User: How does a small protein grip a surface that mixes exposed hydrophobic side chains with charges of both signs? The target is an Inovirus Gp2 family protein from Gammaproteobacteria.

Target: MESKYSLTNEEIDDLVEIASKKYRSPIDRDILNPLLNMVYGTVEQHKRILVIRTDLRFAQSHVPGEPDLPLCFQRDDAQAITRSFESLKSQLRADHNRSRRPGNPTLPSYGWCRERDTSVHPHYHLMLLFNRDIYGYLGNYQELDAANMAIRIQKAWCSAIGLAHEDYATLAEFPPNAVYRFSRFDALDRNPVYWSFLIRLAYLAKTRTKDVHSGYRNFGTSQCPRLGGLAS

Starting minibinder: RSSSKKFLRLVRRALDFLDESGRFDPEYYSDDELKRFMSQSGLYDPDNPDDEDKELFRAFKRVFNDDDDDDRRR

A model of the two together, with the target as the first chain:
């Protein structure tokens, strides 16, 4: 069943053409379409959206050129990304309980991909989508004890990889212009702010540098309610 | 969705220009460079921009000045 927020085939073709040229890489529609479905579900649920773009990295595990000299002991397995979402959700459930807002906690929608260059460790590109009426900004992450979304994301990643947030917070990095704000009406009307977001979302679907040799899935999304609970 | 078609044409033309010029390295572009390109395309009044011009500029800037490409970071 087609959502009223779904892009037409022509619009998807336009997005793929633009993104493939901008990122100098083919765009994998088997990654892009689940990411788009996640967005459609998000704007069906929430009138105003906050998007936070995040890069997640592992620490340098050894002294350069010295494989026998470890610098840290981290949990760098393929399930790190799943553990980070579990930690973030746990924090947001606690925040909801402290706030005494009625109803269920407001949890984000998300999409991620895993990429690897020639380095020992892969890295993740992440898109988090929040109900902007509840979570309206990224926050100042120079204040490590602050109660803002940037700190929650950094704590979630550090917890997932078993490193102290106080020392390793910057492994969860927010690139320049990491925040998008748009409404469900921007999505319905295809306003330029929505297209600029979609073009950035399509970056996660580029094939260049995708981690294809690990034997583990290299992308994922939160559940799309219309599609019945699998990452689609 | 008139605004959508204008925006996508603008982005496509900018990408084609960069490719043809051999300047298809990802890099930040100044506000003046972006506004000049939009004005030459008839999509931005540099002397009296209205709200639609400003919205179009902000979205256009986001496409070309966001930093996601690992290769660009060197």
């Amino acid at each position: 069943m087609e959502s009223k927020y779904s892009l037409t085939n022509e619009e998807i073709d336009d997005l793929v053409e633009i993104a493939s040229k901008k990122y100098r890489s083919p765009i994998d529609r088997d990654i892009l379409n689940p990411l788009l479905n996640m967005v459609y579900g998000t704007v069906e649920q929430h009138k105003r959206i906050l998007v936070i773009r995040t890069d997640l990295r592992f620490a340098q595990s050894h002294v350069p050129g010295e494989p026998d000299l470890p610098l840290c002991f981290q949990r760098d397995d393929a399930q790190a990304i799943t553990r980070s979402f579990e930690s973030l959700k746990s924090q947001l459930r606690a925040d909801h309980n402290r706030s005494r807002r009625p109803g269920n906690p407001t949890l984000p929608s998300y999409g991620w991909c895993r990429e690897r260059d020639t380095s020992v460790h892969p890295h993740y590109h992440l898109m988090l989508l929040f109900n902007r009426d509840i979570y309206g900004y990224l926050g100042n992450y120079q204040e490590l004890d602050a109660a803002n979304m940037a700190i929650r994301i950094q704590k979630a990643w550090c917890s997932a990889i078993g490193l102290a947030h106080e020392d390793y917070a910057t492994l969860a990095e927010f690139p320049p212009n990491a925040v998008y704000r748009f409404s469900r009406f921007d999505a319905l009307d295809r306003n330029p702010v929505y297209w600029s977001f979609l073009i950035r979302l399509a970056y996660l679907a580029k094939t260049r540098t995708k981690d294809v040799h690990s034997g583990y899935r290299n992308f994922g999304t939160s559940q799309c309610p219309r599609l019945g609970g699998l990452a689609s | 969705r008139s605004s959508s078609k204008k925006f996508l044409r603008l982005v496509r033309r900018a990408l084609d220009f960069l490719d043809e010029s051999g300047r298809f390295d990802p890099e930040y572009y100044s506000d003046d460079e972006l506004k000049r390109f939009m004005s030459q395309s008839g999509l931005y009044d540099p002397d009296n921009p209205d709200d639609e011009d400003k919205e179009l500029f902000r979205a256009f800037k986001r496409v070309f000045n966001d930093d996601d490409d690992d290769d660009r970071r060197r």

Expert: It has to cover the greasy parts while leaving charged groups with partners or water. Here the binder's first and third helices lie against target helices, and its acidic tail reaches toward several target arginines. Every structure, and every gain, loss or tie, is computed rather than measured. Each round applies swaps to the binder that is the running best.

User: What happens with Arg1 to Tyr, Leu8 to Val and Val63 to Glu?

Expert: Predicted affinity falls sharply, and the swaps are dropped. Originally, Arg1 pairs with target Glu11, Leu8 rests on target Ile18 and Trp195, and Val63 sits among target Lys22, Ser196 and Ile199. The variant has no reliable modelled placement, so its contacts are unknown. Burying a charge at 63 could be costly, but no swap is isolated.

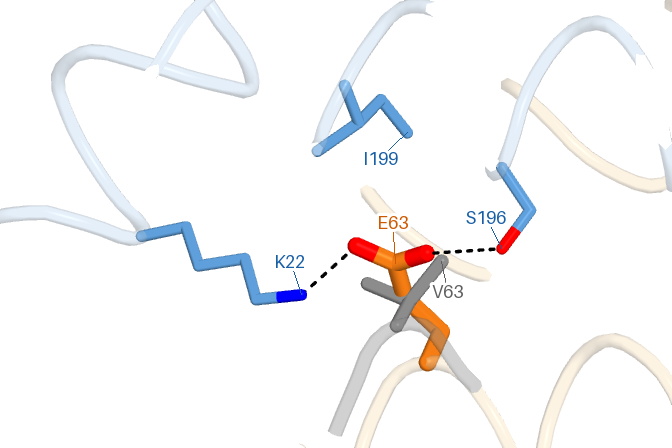
Val63 to Glu near target Lys22, Ser196 and Ile199, with the old side chain gray, the new one orange and target residues blue. Throughout, dashed lines are the polar contacts of just the one model drawn; a bond that most other predictions lack is treated as absent in the text.

User: And Phe24 to Trp with Ala59 to Ser?

Expert: Predicted binding is essentially unchanged, so the starting design stays. In the binder's loop, either ring lies against target Lys22 and Arg24. Ser59 keeps alanine's contact with target Pro192 and adds a hydrogen bond to the target's Val193 backbone, which may only replace one made with water.

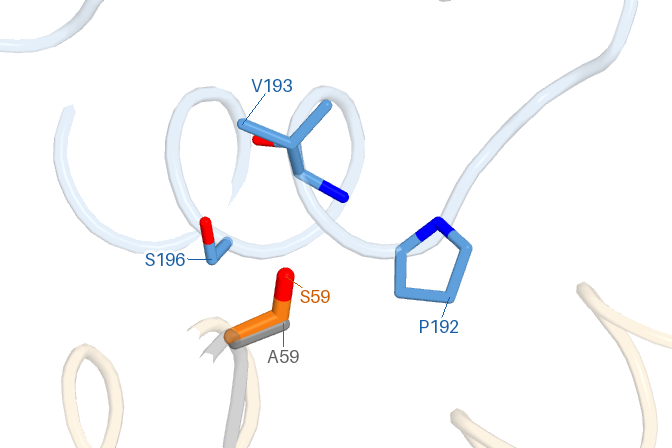
Ala59 to Ser beside target Pro192, Val193 and Ser196.

User: What about Leu15 to Val and Asp71 to Ser?

Expert: The pair underperforms in silico and is discarded. On the first helix, Leu15 touches target Ile18, Lys21 and Lys22, whereas the shorter valine misses Ile18. In the tail, Ser71 gives up the salt bridge to target Arg208. Either loss could be responsible.

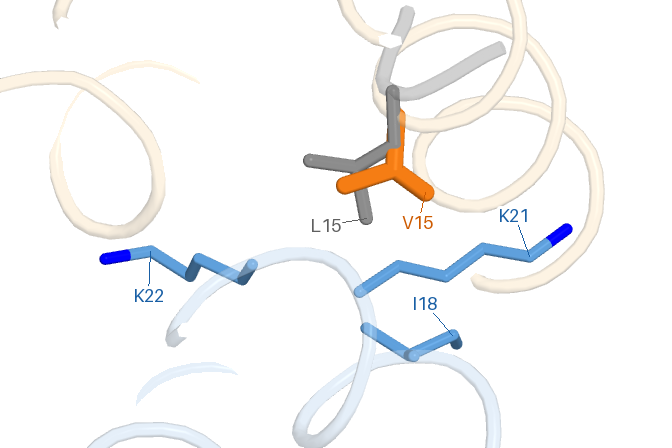
Leu15 to Val beside target Ile18, Lys21 and Lys22.

User: How do Arg62 to Ala and Arg73 to Val fare?

Expert: They are predicted to be neutral and are not kept. Ala62 loses arginine's contact with target Tyr180 and its hydrogen bond to the target's Val179 backbone. Val73 loses a salt bridge to target Asp55. However, the old arginines also sit near like charges, target Arg200 and Arg57 respectively, so relieved repulsion may offset the losses.

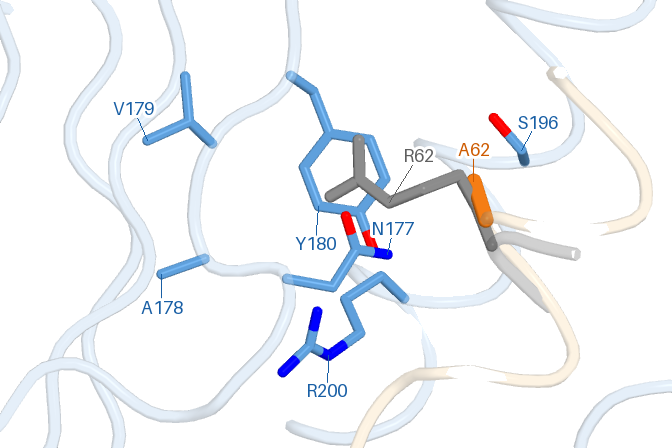
Arg62 to Ala near target Asn177, Val179, Tyr180 and Arg200.

User: Suppose Val63 goes to Ala and Asp70 to Asn?

Expert: Predicted affinity decreases steeply, and neither is retained. Ala63 keeps the backbone hydrogen bond to target Lys22 but no longer fills the space between target Lys22, Ser196 and Ile199. Asn70 exchanges a hydrogen bond with target His123 for contact with target Arg57. Both changes at 63 accompany large losses, which suggests that valine's nonpolar bulk matters, though neither appears alone.

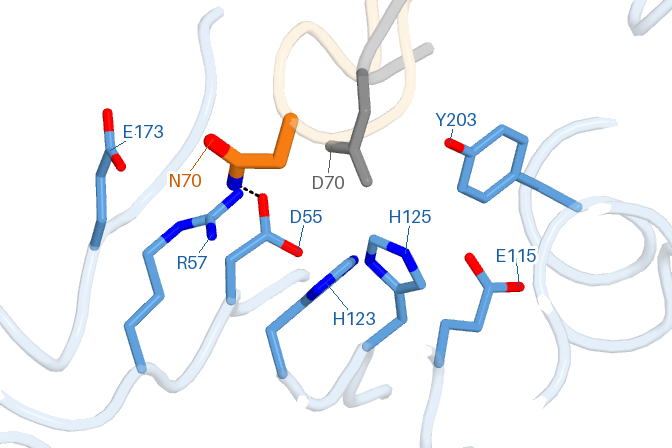
Asp70 to Asn near target Arg57, Glu115 and His123.

User: What comes of Ser4 to Val with Leu15 to Trp?

Expert: This round is predicted to be strongly deleterious, so the running best stands. Val4 still touches target Trp195 but cannot form serine's hydrogen bond to it. Trp15 keeps only target Lys22, losing Ile18 and Lys21. Leucine may fit better than a smaller or larger residue, although the swap at 4 could also explain the drop.

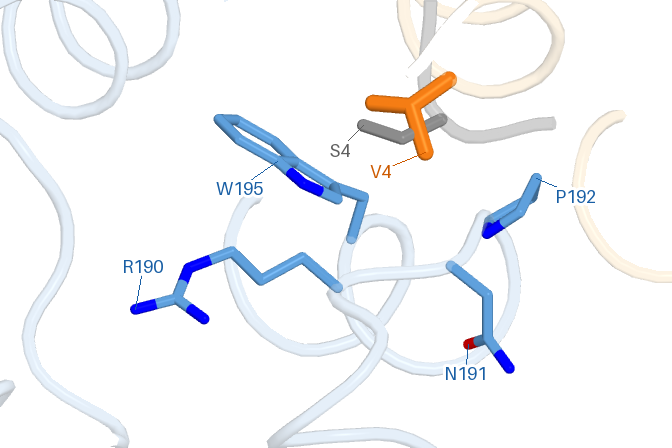
Ser4 to Val beside target Arg190, Asn191 and Trp195.

User: And Arg62 to Gln alone?

Expert: Predicted affinity holds about level, and arginine stays. Glutamine preserves the contacts with target Val179 and Tyr180, trades target Asn177 for a hydrogen bond to Ser196, and removes the charge near target Arg200. Together with the alanine result, this suggests a tolerant position.

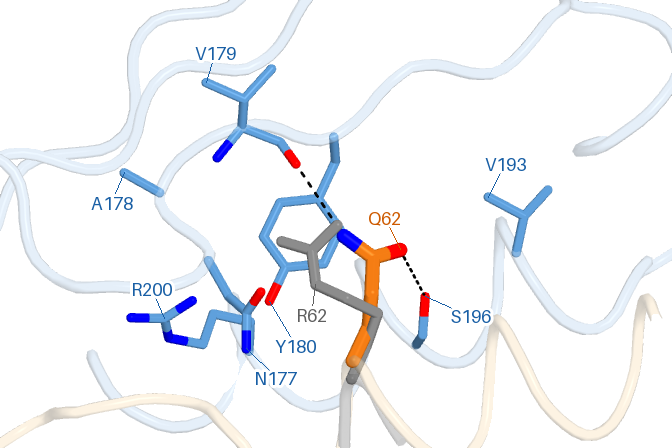
Arg62 to Gln near target Asn177, Val179, Tyr180, Ser196 and Arg200.

User: What does Arg1 to Trp do?

Expert: It ties in silico and is not adopted. The salt bridge to target Glu11 and the hydrogen bond to the target's Leu188 backbone vanish, as does the nearness to positive target Arg190. Tryptophan only grazes target Asp189. Since this terminus accepts an aromatic residue, the first round's drop more likely comes from position 8 or 63.

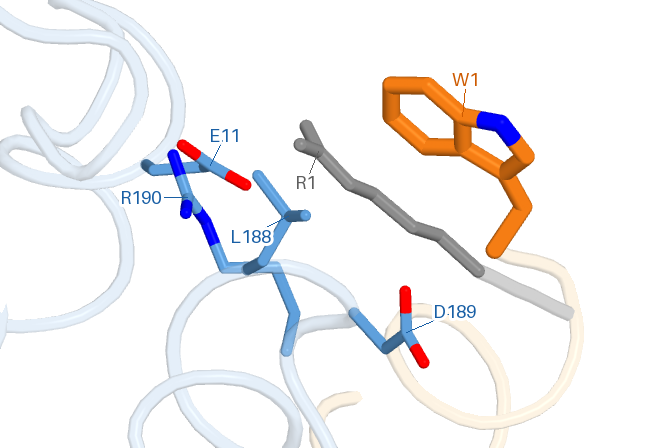
Arg1 to Trp near target Glu11, Leu188, Asp189 and Arg190.

User: How about Glu55 to Gln with Ala59 to Gly?

Expert: Predicted binding is improved, and this becomes the running best. On the third helix, Glu55 lies near negative target Asp186, while neutral Gln55 settles against target Pro192. Gly59 only brushes that proline, and binder Leu56 loses contact with it. Removing repulsion is a plausible cause, but glycine's share cannot be separated.

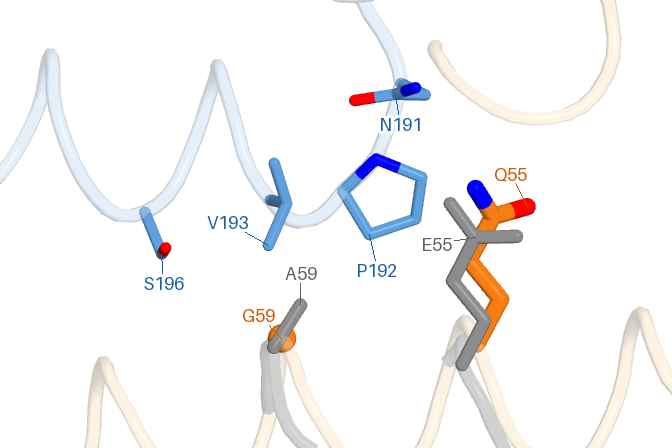
Glu55 to Gln and Ala59 to Gly near target Asn191, Pro192 and Ser196.

User: What about Ser3 to Leu?

Expert: Predicted affinity rises, and the swap is carried forward. Serine hardly reaches target Asn191 and Pro192, whereas leucine lies against the proline ring. Covering that nonpolar surface probably helps, though binder Asp70 also gains a salt bridge to target Lys206.

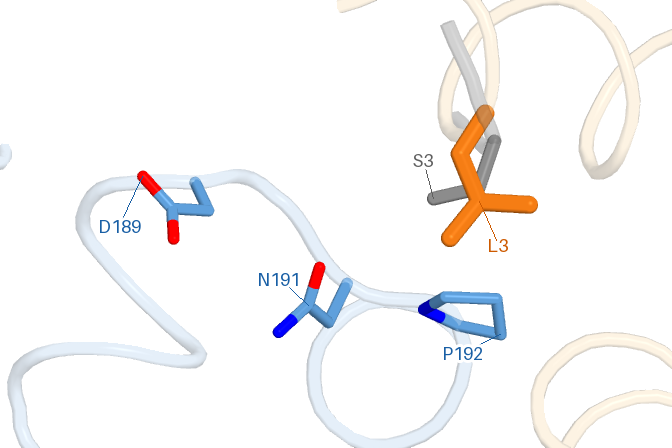
Ser3 to Leu beside target Asn191 and Pro192.

User: Now Phe7 to His, Asp67 to Ser and Asp70 to Tyr?

Expert: Predicted binding is reduced, so all are set aside. His7 still touches target Pro192 and Trp195 and adds a hydrogen bond to target Ser196, but binder Ser4 loses its bond to Trp195. Ser67 keeps aspartate's contacts with target Pro176 and Arg200. Tyr70 lies against target Asp55, Arg57, His123 and His125, giving up the Lys206 salt bridge. A more polar ring at 7 or the lost charges could be the cost.

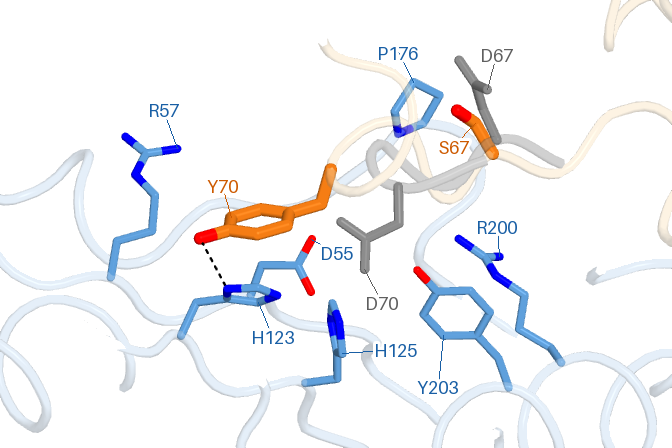
Asp70 to Tyr and Asp67 to Ser near target Arg57, His123, His125, Pro176 and Arg200.

User: And Asp67 to Gly by itself?

Expert: The swap is predicted to be neutral and is left out. Aspartate touches target Pro176 and hydrogen-bonds through its backbone to target Arg200, while glycine only skims them. This tail side chain appears dispensable.

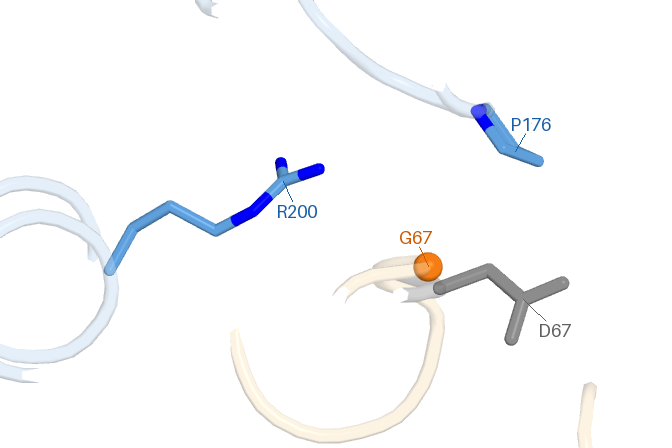
Asp67 to Gly beside target Pro176 and Arg200.

User: What follows from Asp68 to Glu?

Expert: Predicted affinity barely moves, and aspartate remains. Both acids form salt bridges with target Arg53 and Arg200 and touch target Tyr203. Glutamate also reaches target Tyr23, to no evident benefit. Either length seems to place the charge adequately.

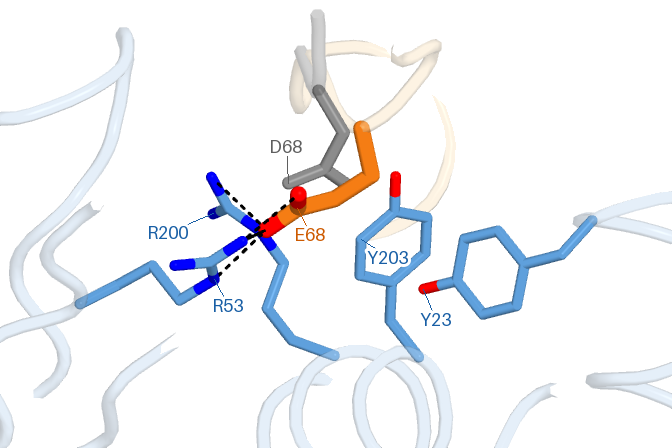
Asp68 to Glu among target Tyr23, Arg53, Arg200 and Tyr203.

User: What about Phe64 to Ile, Asp67 to Gly and Asp69 to Asn?

Expert: This combination outperforms the running best in silico and replaces it. Neither residue at 64 has a lasting target contact. Gly67 now makes a backbone-to-backbone hydrogen bond with target Pro176. Asn69 loses a salt bridge to target Arg57 but escapes the like charges of target Asp55 and Glu173. Meanwhile, binder Val63 regains target Ile199, and binder Asp70 pairs with target Arg208. Gly67 alone is neutral, so the gain presumably needs at least one of the other swaps.

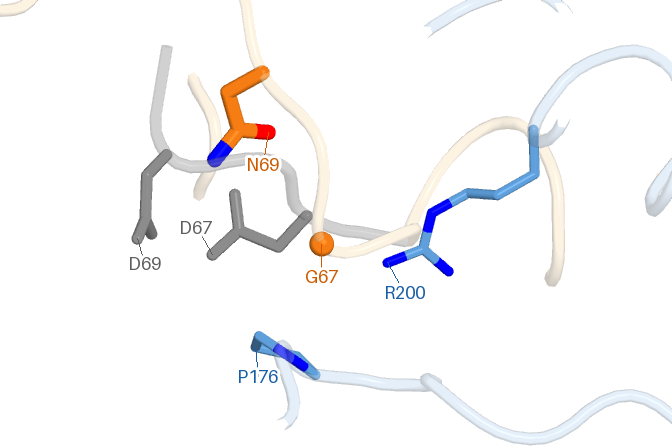
Asp69 to Asn and Asp67 to Gly near target Pro176 and Arg200, with the old binder laid onto the new pose.

User: And Phe7 to Val?

Expert: Predicted affinity drops sharply, so phenylalanine stays. Its ring spans target Pro192 and Trp195, while valine scarcely reaches the proline. The binder shifts, and its Ser4, Gln55 and Val63 lose contacts with target Trp195, Pro192 and Lys22 respectively. The ring apparently helps seat both helices.

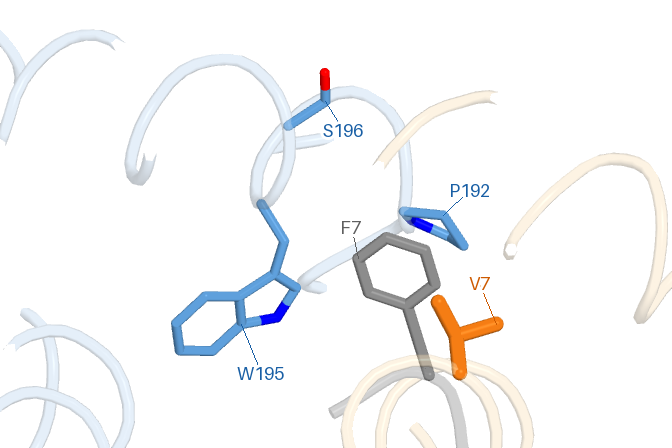
Phe7 to Val beside target Pro192, Trp195 and Ser196.

User: Which design comes out best overall?

Expert: It is the one carrying Ser3 to Leu, Glu55 to Gln, Ala59 to Gly, Phe64 to Ile, Asp67 to Gly and Asp69 to Asn. It far outperforms the start in silico, with a confidently modelled interface.

Final binder: RSLSKKFLRLVRRALDFLDESGRFDPEYYSDDELKRFMSQSGLYDPDNPDDEDKQLFRGFKRVINDGDNDDRRR

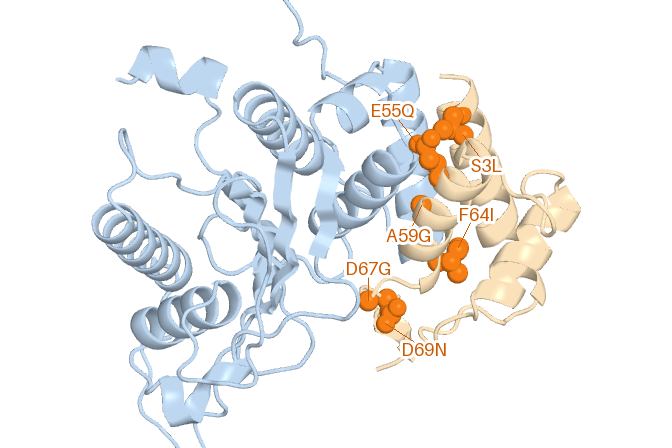
The whole final complex, with the target pale blue, the binder pale orange and side chains that differ from the start as orange spheres.

User: So what does this target want from a binder?

Expert: The predictions favor nonpolar cover over target Pro192 and Trp195, supplied by a large hydrophobic ring at binder position 7 and leucine at 3. These have the clearest support, from single swaps. Combined swaps also point to valine at 63, leucine at 15 and a hydrogen-bonding serine at 4, and less certainly to leucine at 8.

Around that core, the favored design puts an acid at binder 68, between target Arg53 and Arg200, and neutral amides at 55 and 69, where the original acids lie near target acids. Binder positions 1, 24, 62 and 67 tolerate the changes seen in the neutral rounds. The predictions argue against shrinking the central hydrophobic side chains, making them polar or oversizing position 15, and an extra hydrogen bond or contact does not by itself raise predicted affinity.